Mutating a nanobody against a halobacterial protein

The target is the Halobacterial output domain-containing protein from Halobacteria.

Target sequence: MSQIQTVETESRSVSQAVIDAVAAVEGTPPTELTPPLYDVVDPEALENVFAGKASLGKVVFNYNSYEVSVEADGHVAVEDHAR

Starting nanobody, numbered sequentially rather than by an antibody scheme: QVQLVESGGGLVQAGGSLRLSCAASGRLPSNPPMGWYRQAPGKQRELVAAITSNGVMLYGDFVKGRFTISRGNAKNTVYLQMNSLSVEDTAVYYCAAPSRASGFVYALLEENMDYWGQGTQVTVSS

A model of the two together, with the target as the first chain:
């Protein structure tokens, strides 16, 4: 079944929280995670999309074999579809 | 020109499910970005869900995991699976698309949606 890793953004950027969460599931250092996040999703757009007028609750995208969700409340979840 | 045709709306009891479809036709890029908006009487139109050309999905804050957007095998078709419906979900649901393909989530904001369907009514009875 899928692995789920949940982190809070807190004082770090949404992008860093995503990187940390995916790296934790993958078992690699965040600095060695590939491909870089910007190849997968525009990090600035990800940071700013929740601040807009759309009243967004969640953004979901694929990063390698993982499904990543970012919630407006600062939760980041990573599901590993490979296992 | 681009045409968007919604289907799948109707009357459903609270707690029930519906699946909406939107078929896009005309001059479209591959994997056109598309989305669903809804408007209830007296309320402003609001984002339900949208998907970019490269598969990034957006969901409105009220969705809370109940709805899922997906792209069909015909890549100019999207679906909205709506579960656990409540009376507050009663609205006209519109399919929308921007005029340019993009992987950027900004393209799916309402101000960038250039094409709109006629809407399909969803009515949830208690």
């Amino acid at each position: 079944m899928s692995q789920i890793q949940t982190v809070e953004t807190e004082s770090r950027s949404v992008s860093q929280a995503v990187i940390d969460a995916v790296a934790a599931v993958e078992g690699t250092p965040p600095t060695e995670l590939t491909p870089p996040l910007y190849d997968v999703v525009d990090p600035e757009a990800l940071e700013n999309v929740f601040a807009g007028k759309a009243s967004l609750g969640k953004v979901v995208f694929n990063y390698n074999s993982y499904e990543v969700s970012v919630e407006a409340d600062g939760h980041v979840a990573v599901e590993d579809h490979a296992r | 020109q681009v045409q968007l045709v919604e289907s799948g709306g109707g009357l459903v009891q609270a707690g029930g499910s519906l699946r909406l479809s939107c078929a896009a036709s005309g001059r479209l890029p591959s994997n056109p970005p598309m989305g669903w908006y809804r408007q209830a009487p007296g309320k402003q139109r609001e984002l339900v869900a949208a998907i970019t050309s490269n598969g990034v999905m957006l969901y409105g804050d009220f969705v809370k995991g109940r709805f899922t957007i997906s792209r069909g095998n015909a890549k100019n078709t999207v679906y909205l699976q709506m579960n656990s419906l409540s009376v507050e979900d009663t609205a006209v649901y519109y399919c929308a698309a921007p005029s340019r393909a993009s992987g950027f989530v900004y393209a799916l904001l309402e101000e960038n949606m250039d094409y709109w369907g006629q809407g399909t009514q969803v009515t949830v009875s208690s």

All structures here are computed models, and the binding outcomes drawn from them are predictions, not measurements.

Does Val56Tyr/Tyr59Met/Tyr106Met compromise recognition of the target? Yes, predicted recognition is severely compromised. In the starting design, which is the first template, binder Val56 rests on target Phe61, Tyr59 on target Lys58 and Val60, and Tyr106 on target Ala45. The mutant cannot be placed reliably, so its contacts offer no explanation.

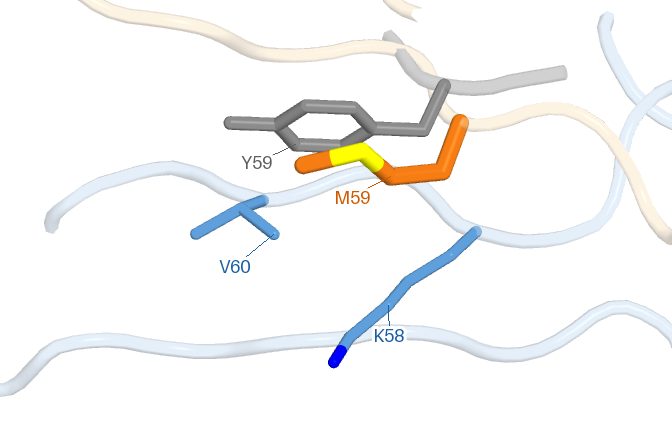
Tyr59Met, with the old side chain gray, the new one orange, and target Lys58 and Val60 blue. Dashes in these pictures mark polar contacts in a single prediction; some don't hold up in repeat predictions, and the text doesn't count them.

Could Asn31Ile/Ser99Ala give the binder a tighter hold? No, the predicted hold stays similar. These CDR1 and CDR3 positions make no lasting target contact before or after mutation, and the template stays.

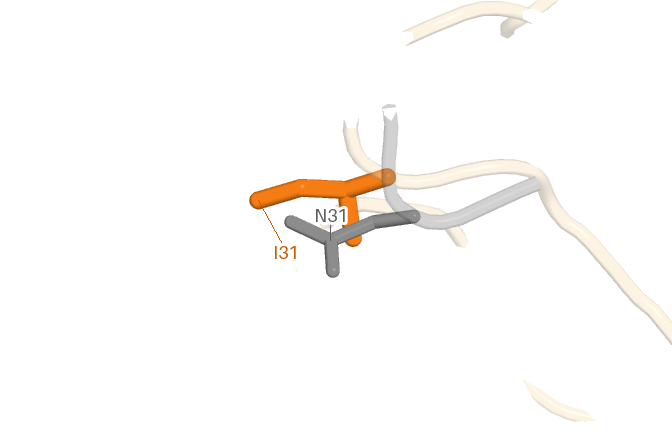
Asn31Ile, with no target residue near enough to draw.

Can I order Phe104Ser/Tyr106Ser/Asn112Ser without worrying about losing binding? Yes, binding is expected to improve. In CDR3, Phe104 only leans on target Asp42, whereas Ser104 also hydrogen-bonds to it, and a hydroxyl plausibly suits that carboxylate better. Binder Ser106 only grazes target Ala45, and position 112 stays off the interface. No single mutation can take the credit, and all three enter the template.

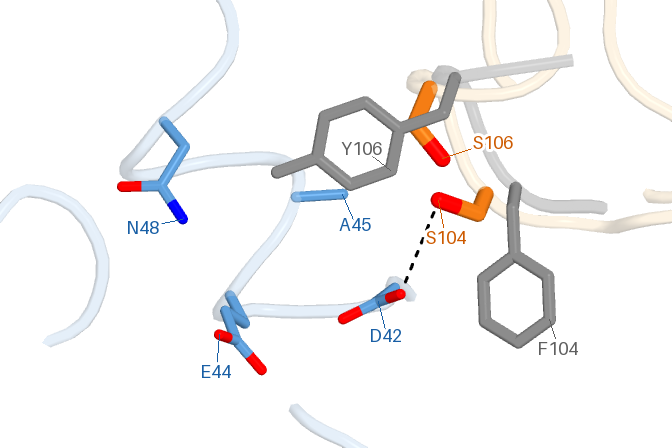
Phe104Ser/Tyr106Ser beside target Asp42, Glu44, Ala45 and Asn48.

Is the Val105Ile/Ser106Tyr/Ser112Asn mutant a stronger binder? No, it is predicted to bind about as well. Binder Ile105 keeps target Ala45 and Val49 but loses target Val59. Tyr106 regains packing on target Ala45, while binder Ser104 loses its hydrogen bond. Gains and losses may cancel, and the template is unchanged.

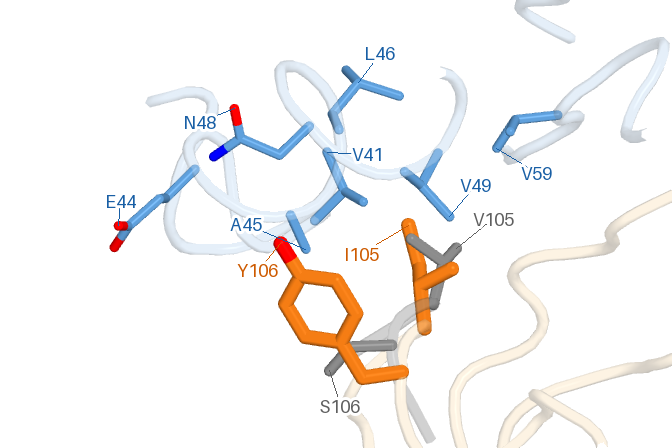
Val105Ile/Ser106Tyr near target Glu44, Ala45, Val49 and Val59.

True or false: Val56Tyr/Glu111Tyr weakens the binder. True, predicted binding is much weaker. Binder Tyr56 keeps valine's contacts with target Val41 and Phe61 and adds a hydrogen bond to the target's Val40 backbone, but binder Ser104 loses its own bond. Position 111 has no steady partner either way. The larger ring at 56 may shift how the binder sits.

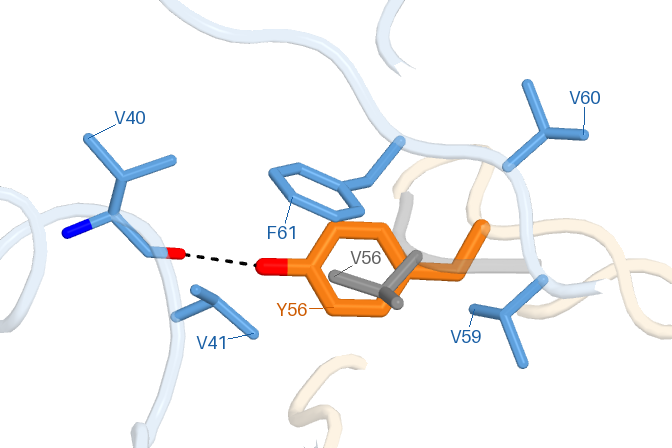
Val56Tyr beside target Val40, Val41 and Phe61.

What happens to binding when the binder carries Val56Ile/Leu58Phe/Tyr59Ile? It is predicted to deteriorate. In CDR2, Ile56 preserves valine's contacts, but Phe58 leaves target Val49 and Leu56 for target strand residues 57 to 59. Binder Ile59 loses tyrosine's packing and the backbone bond to target Gly57, suggesting poorer pairing along that strand.

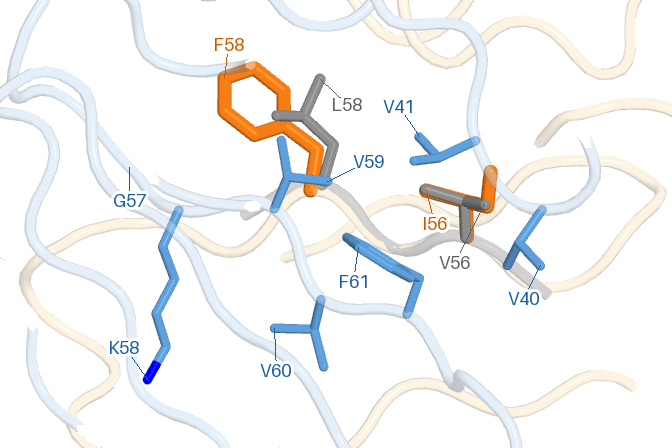
Val56Ile/Leu58Phe near target Val41, Gly57, Lys58, Val59 and Phe61.

Does Val56Tyr/Leu58Ser/Tyr59Phe compromise recognition? Yes, modeled recognition suffers greatly. No dependable complex emerges, so any cause is a guess. Serine at binder position 58 would offer little to replace leucine's nonpolar contact with target Val49 and Leu56, and Tyr56 again adds bulk.

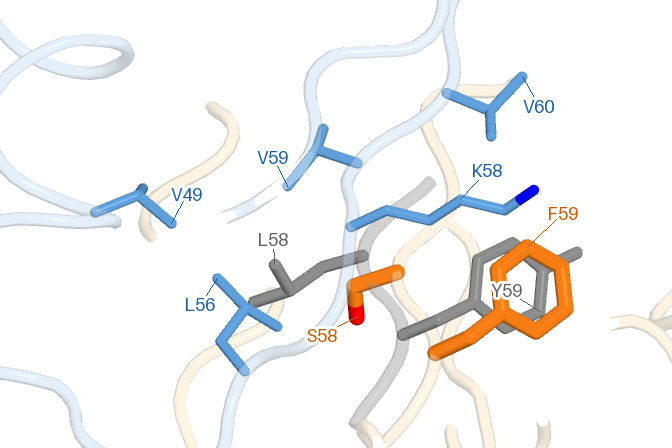
Leu58Ser/Tyr59Phe with target Val49, Leu56, Lys58 and Val60.

Could Leu58Tyr/Tyr59Thr/Ser106His tighten the hold on the target? No, a far looser hold is predicted. Two CDR2 side chains that pack against the target change together with a CDR3 residue that hardly reaches it. The mutant's placement is too uncertain to show which matters.

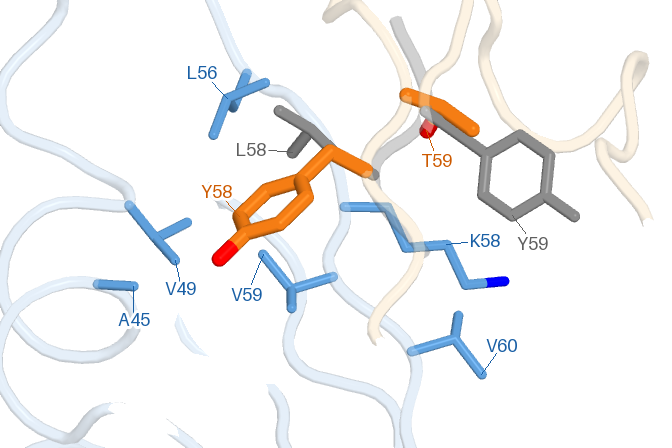
Leu58Tyr/Tyr59Thr with target Val49, Leu56, Lys58 and Val60.

Can I order Leu58Met/Ser104Arg without fear of losing binding? No, binding is expected to drop. Binder Met58 keeps leucine's partners, and Arg104 replaces serine's hydrogen bond with a salt bridge to target Asp42. However, binder Leu47 and Asp61 lose target Leu56, and binder Val105 loses target Val59. Matching charges apparently does not make up for the lost packing.

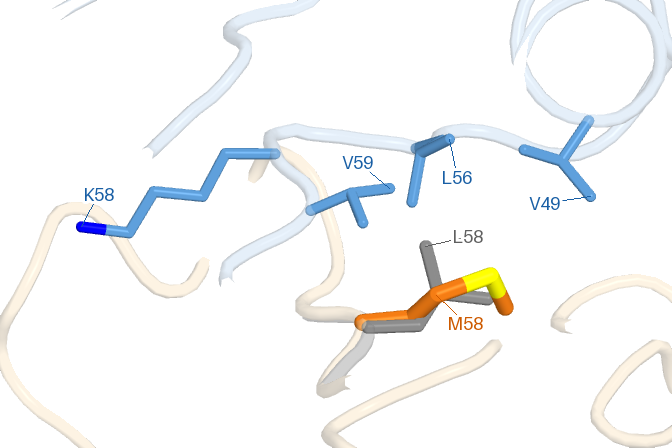
Leu58Met beside target Val49, Leu56, Lys58 and Val59.

Is the Pro98Gly/Ser106Tyr mutant a stronger binder? Yes, it is predicted to be stronger, and it becomes the template. Unlike serine, binder Tyr106 lies against Glu44 and Ala45 on the target helix and hydrogen-bonds to that glutamate. Binder Leu109 also gains target Lys53. Gly98 has no steady contact but may let CDR3 settle differently, since the earlier return to Tyr106, alongside Pro98, brought no such bond.

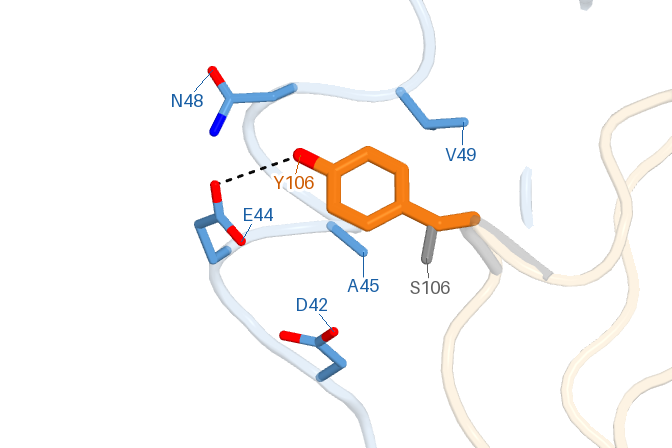
Ser106Tyr beside target Glu44, Ala45 and Asn48.

True or false: Gly103Lys/Leu109Ile weakens the binder. False; predicted binding barely shifts. Where glycine only brushes target Asp42, binder Lys103 hydrogen-bonds to the backbone of target Tyr38. Ile109 keeps target Lys53 but gives up target Val49. The pair seems tolerated but is not carried forward.

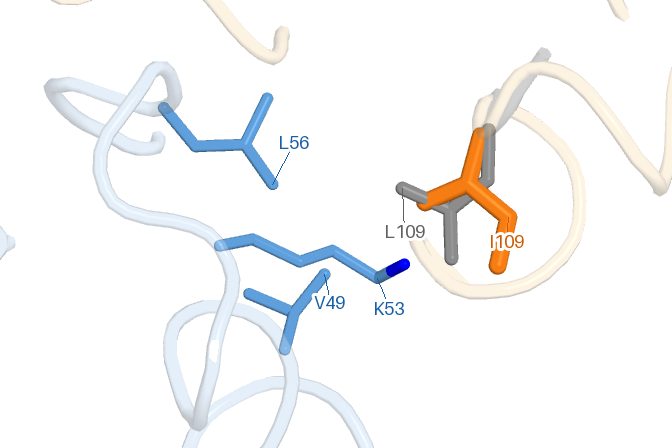
Leu109Ile near target Val49, Lys53 and Leu56.

What happens to binding with Tyr106Val/Leu109Arg/Glu111Ser? It is predicted to deteriorate sharply. Binder Val106 cannot reach target Glu44, and Arg109 trades leucine's packing for hydrogen bonds to the backbone of target Asn48 and Val49. Ser111 drops the salt bridge that this template's Glu111 makes with target Lys53. Any of these CDR3 losses could contribute.

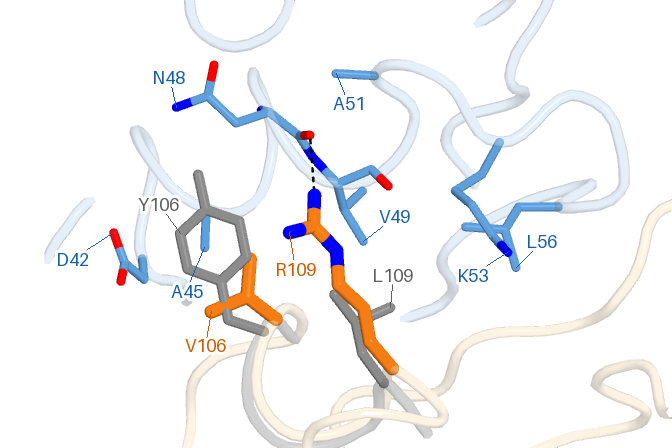
Tyr106Val/Leu109Arg near target Ala45, Asn48, Val49 and Lys53.

Does Met57Phe/Leu58Val/Val105Met compromise recognition? Yes, predicted recognition is badly compromised. Binder positions 57 and 58 keep their partners, and Met105 adds target Leu46. Yet binder Ser104 separates from target Asp42, and binder Tyr59 from target Val60. The longer side chain at 105 may displace its neighbor, though the CDR2 mutations could share the blame.

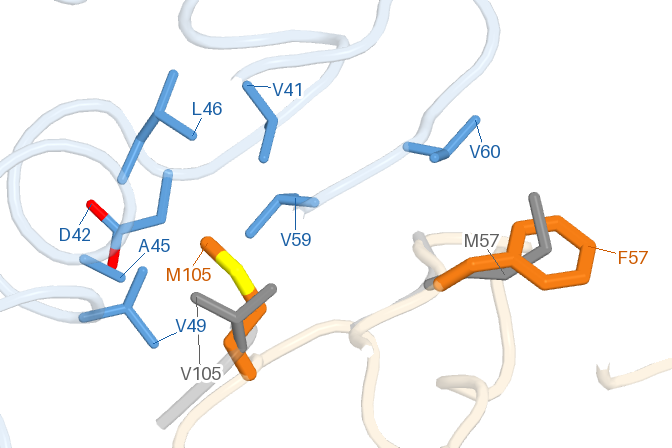
Met57Phe/Val105Met with target Ala45, Leu46, Val49, Val59 and Val60.

Could Leu58Tyr/Gly103Lys/Val105Met give a tighter hold? No, the computed hold is much looser. Binder Tyr58 adds target Ala45 and Val59, while Met105 exchanges target Val49 and Val59 for Asn48. Binder Lys103 only skims the surface, and Ser104 again loses target Asp42. Since Lys103 was tolerated earlier, crowding by the two larger side chains at 58 and 105 seems the likelier cause.

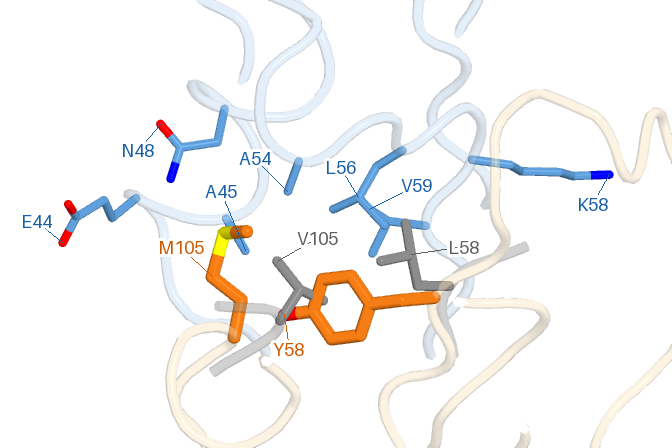
Leu58Tyr/Val105Met near target Ala45, Asn48, Leu56 and Val59.

Can I order Leu58Asn/Tyr106Phe without risking binding? No, a steep drop is expected. Binder Asn58 hydrogen-bonds to the backbone of target Gly57, but binder Tyr59 and Asp61 lose their backbone bonds to target Gly57 and Ser55. Lacking a hydroxyl, Phe106 loses target Glu44 and instead meets target Asn48 and Lys53. Both loops appear disturbed.

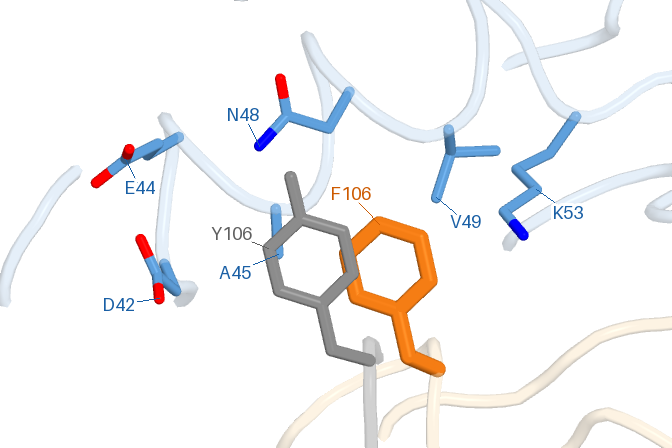
Tyr106Phe beside target Glu44, Ala45, Asn48 and Lys53.

Is the Tyr106Ser/Leu109Ala/Glu111Asp mutant a stronger binder? No, it is predicted to be weaker. All three side chains shorten: Ser106 scarcely reaches target Ala45, Ala109 leaves target Val49 and Lys53, and Asp111 forms no salt bridge. Aspartate keeps the charge, so the bridge probably depends on reach too.

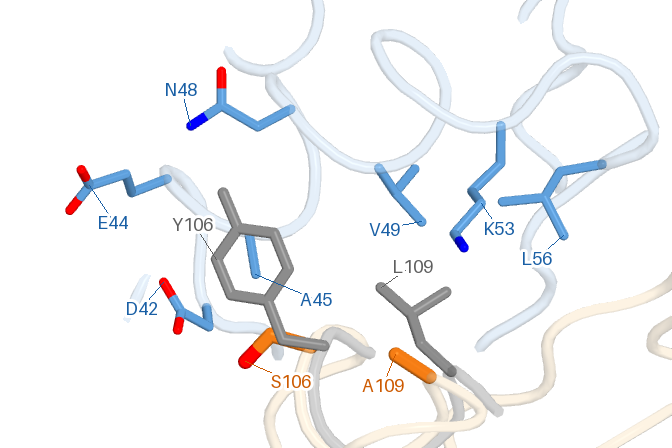
Tyr106Ser/Leu109Ala with target Glu44, Ala45, Val49 and Lys53.

True or false: Val105Trp/Tyr106Lys/Leu109Ile weakens the binder. True, modeled binding becomes far weaker. Binder Trp105 hydrogen-bonds to the backbone of target Ala45 but loses target Val59, and binder residues 104, 106 and 109 all lose their contacts. Tryptophan may be too bulky to let CDR3 lie along the helix.

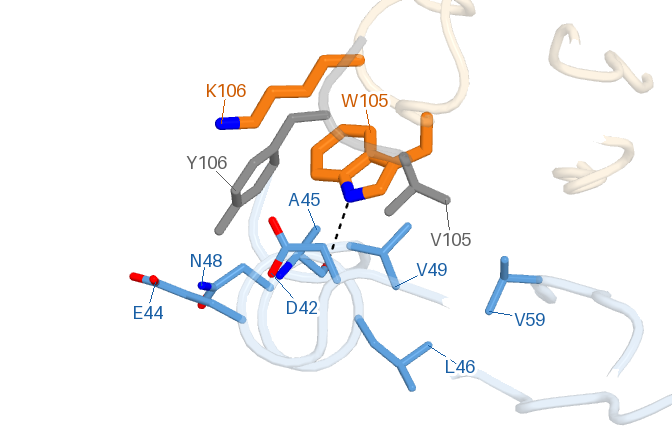
Val105Trp/Tyr106Lys near target Glu44, Ala45, Asn48 and Val49.

What happens to binding when the binder carries Asn54Ile/Leu109Gln? It is predicted to fall steeply. Binder position 54 only grazes target Val40 either way, while Gln109 loses target Val49 and nearly loses target Lys53. A polar amide may suit this patch poorly, though these small contact changes do not fully explain so large a drop.

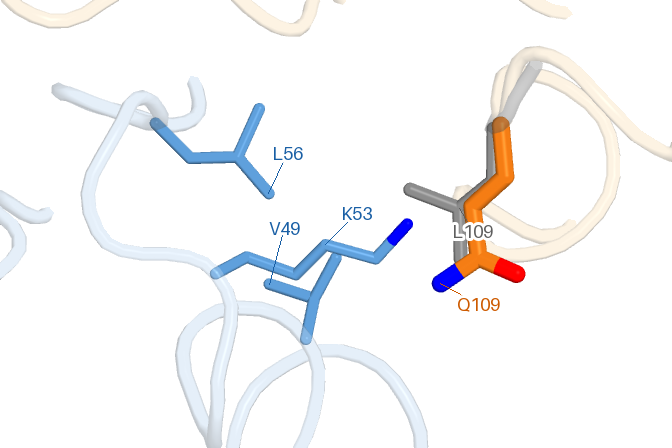
Leu109Gln beside target Val49, Lys53 and Leu56.

Does Met57Leu/Leu58Tyr compromise recognition? Yes, predicted recognition is greatly reduced. Binder Leu57 preserves the backbone bond and packing with target Val60, and Tyr58 adds target Val49 and Val59. However, binder Leu109 and Glu111 both lose target Lys53, so the ring may gain its contacts at the expense of CDR3.

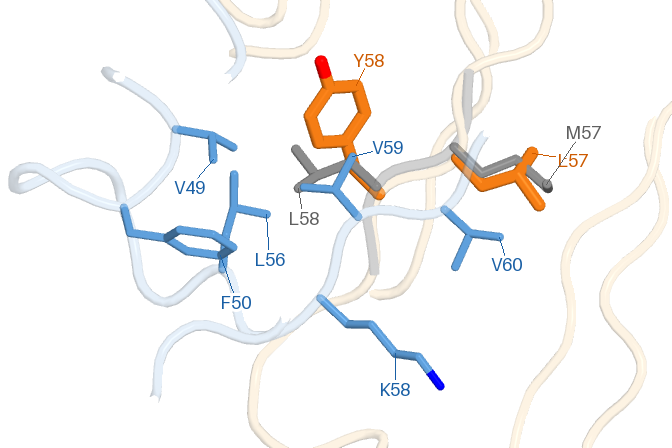
Met57Leu/Leu58Tyr with target Val49, Leu56, Val59 and Val60.

The best design overall is the template reached with Pro98Gly/Ser106Tyr. It differs from the start by Pro98Gly/Phe104Ser/Asn112Ser, has a confidently modeled interface, and is predicted to bind far better.

Final sequence: QVQLVESGGGLVQAGGSLRLSCAASGRLPSNPPMGWYRQAPGKQRELVAAITSNGVMLYGDFVKGRFTISRGNAKNTVYLQMNSLSVEDTAVYYCAAGSRASGSVYALLEESMDYWGQGTQVTVSS

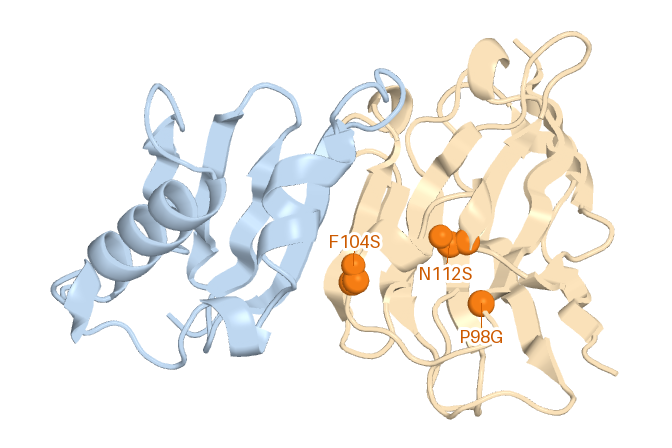
The final complex, with the target pale blue, the binder pale orange, and side chains that differ from the start as orange spheres.

The predictions favor a binder that pairs with the target's strand while covering its helix. Binder Met57, Tyr59 and Asp61 supply backbone hydrogen bonds along target residues 55 to 60. Around them, modest aliphatic side chains are favored: Val56 against target Val41 and Phe61, and binder Leu47 and Leu58 against target Leu56.

In CDR3, the models favor a small hydroxyl side chain at 104 for target Asp42, valine or isoleucine at 105 for target Ala45 and Val49, and tyrosine at 106 for target Glu44. Leucine or isoleucine at 109 and glutamate at 111 engage target Lys53. They disfavor mutants carrying tyrosine at binder position 56, aromatic or polar residues at 58, methionine or tryptophan at 105, or small or polar residues at 109. Because every mutant combines mutations, these preferences are inferences, but a recurring lesson is that an added contact often fails to improve predicted binding when existing ones are lost.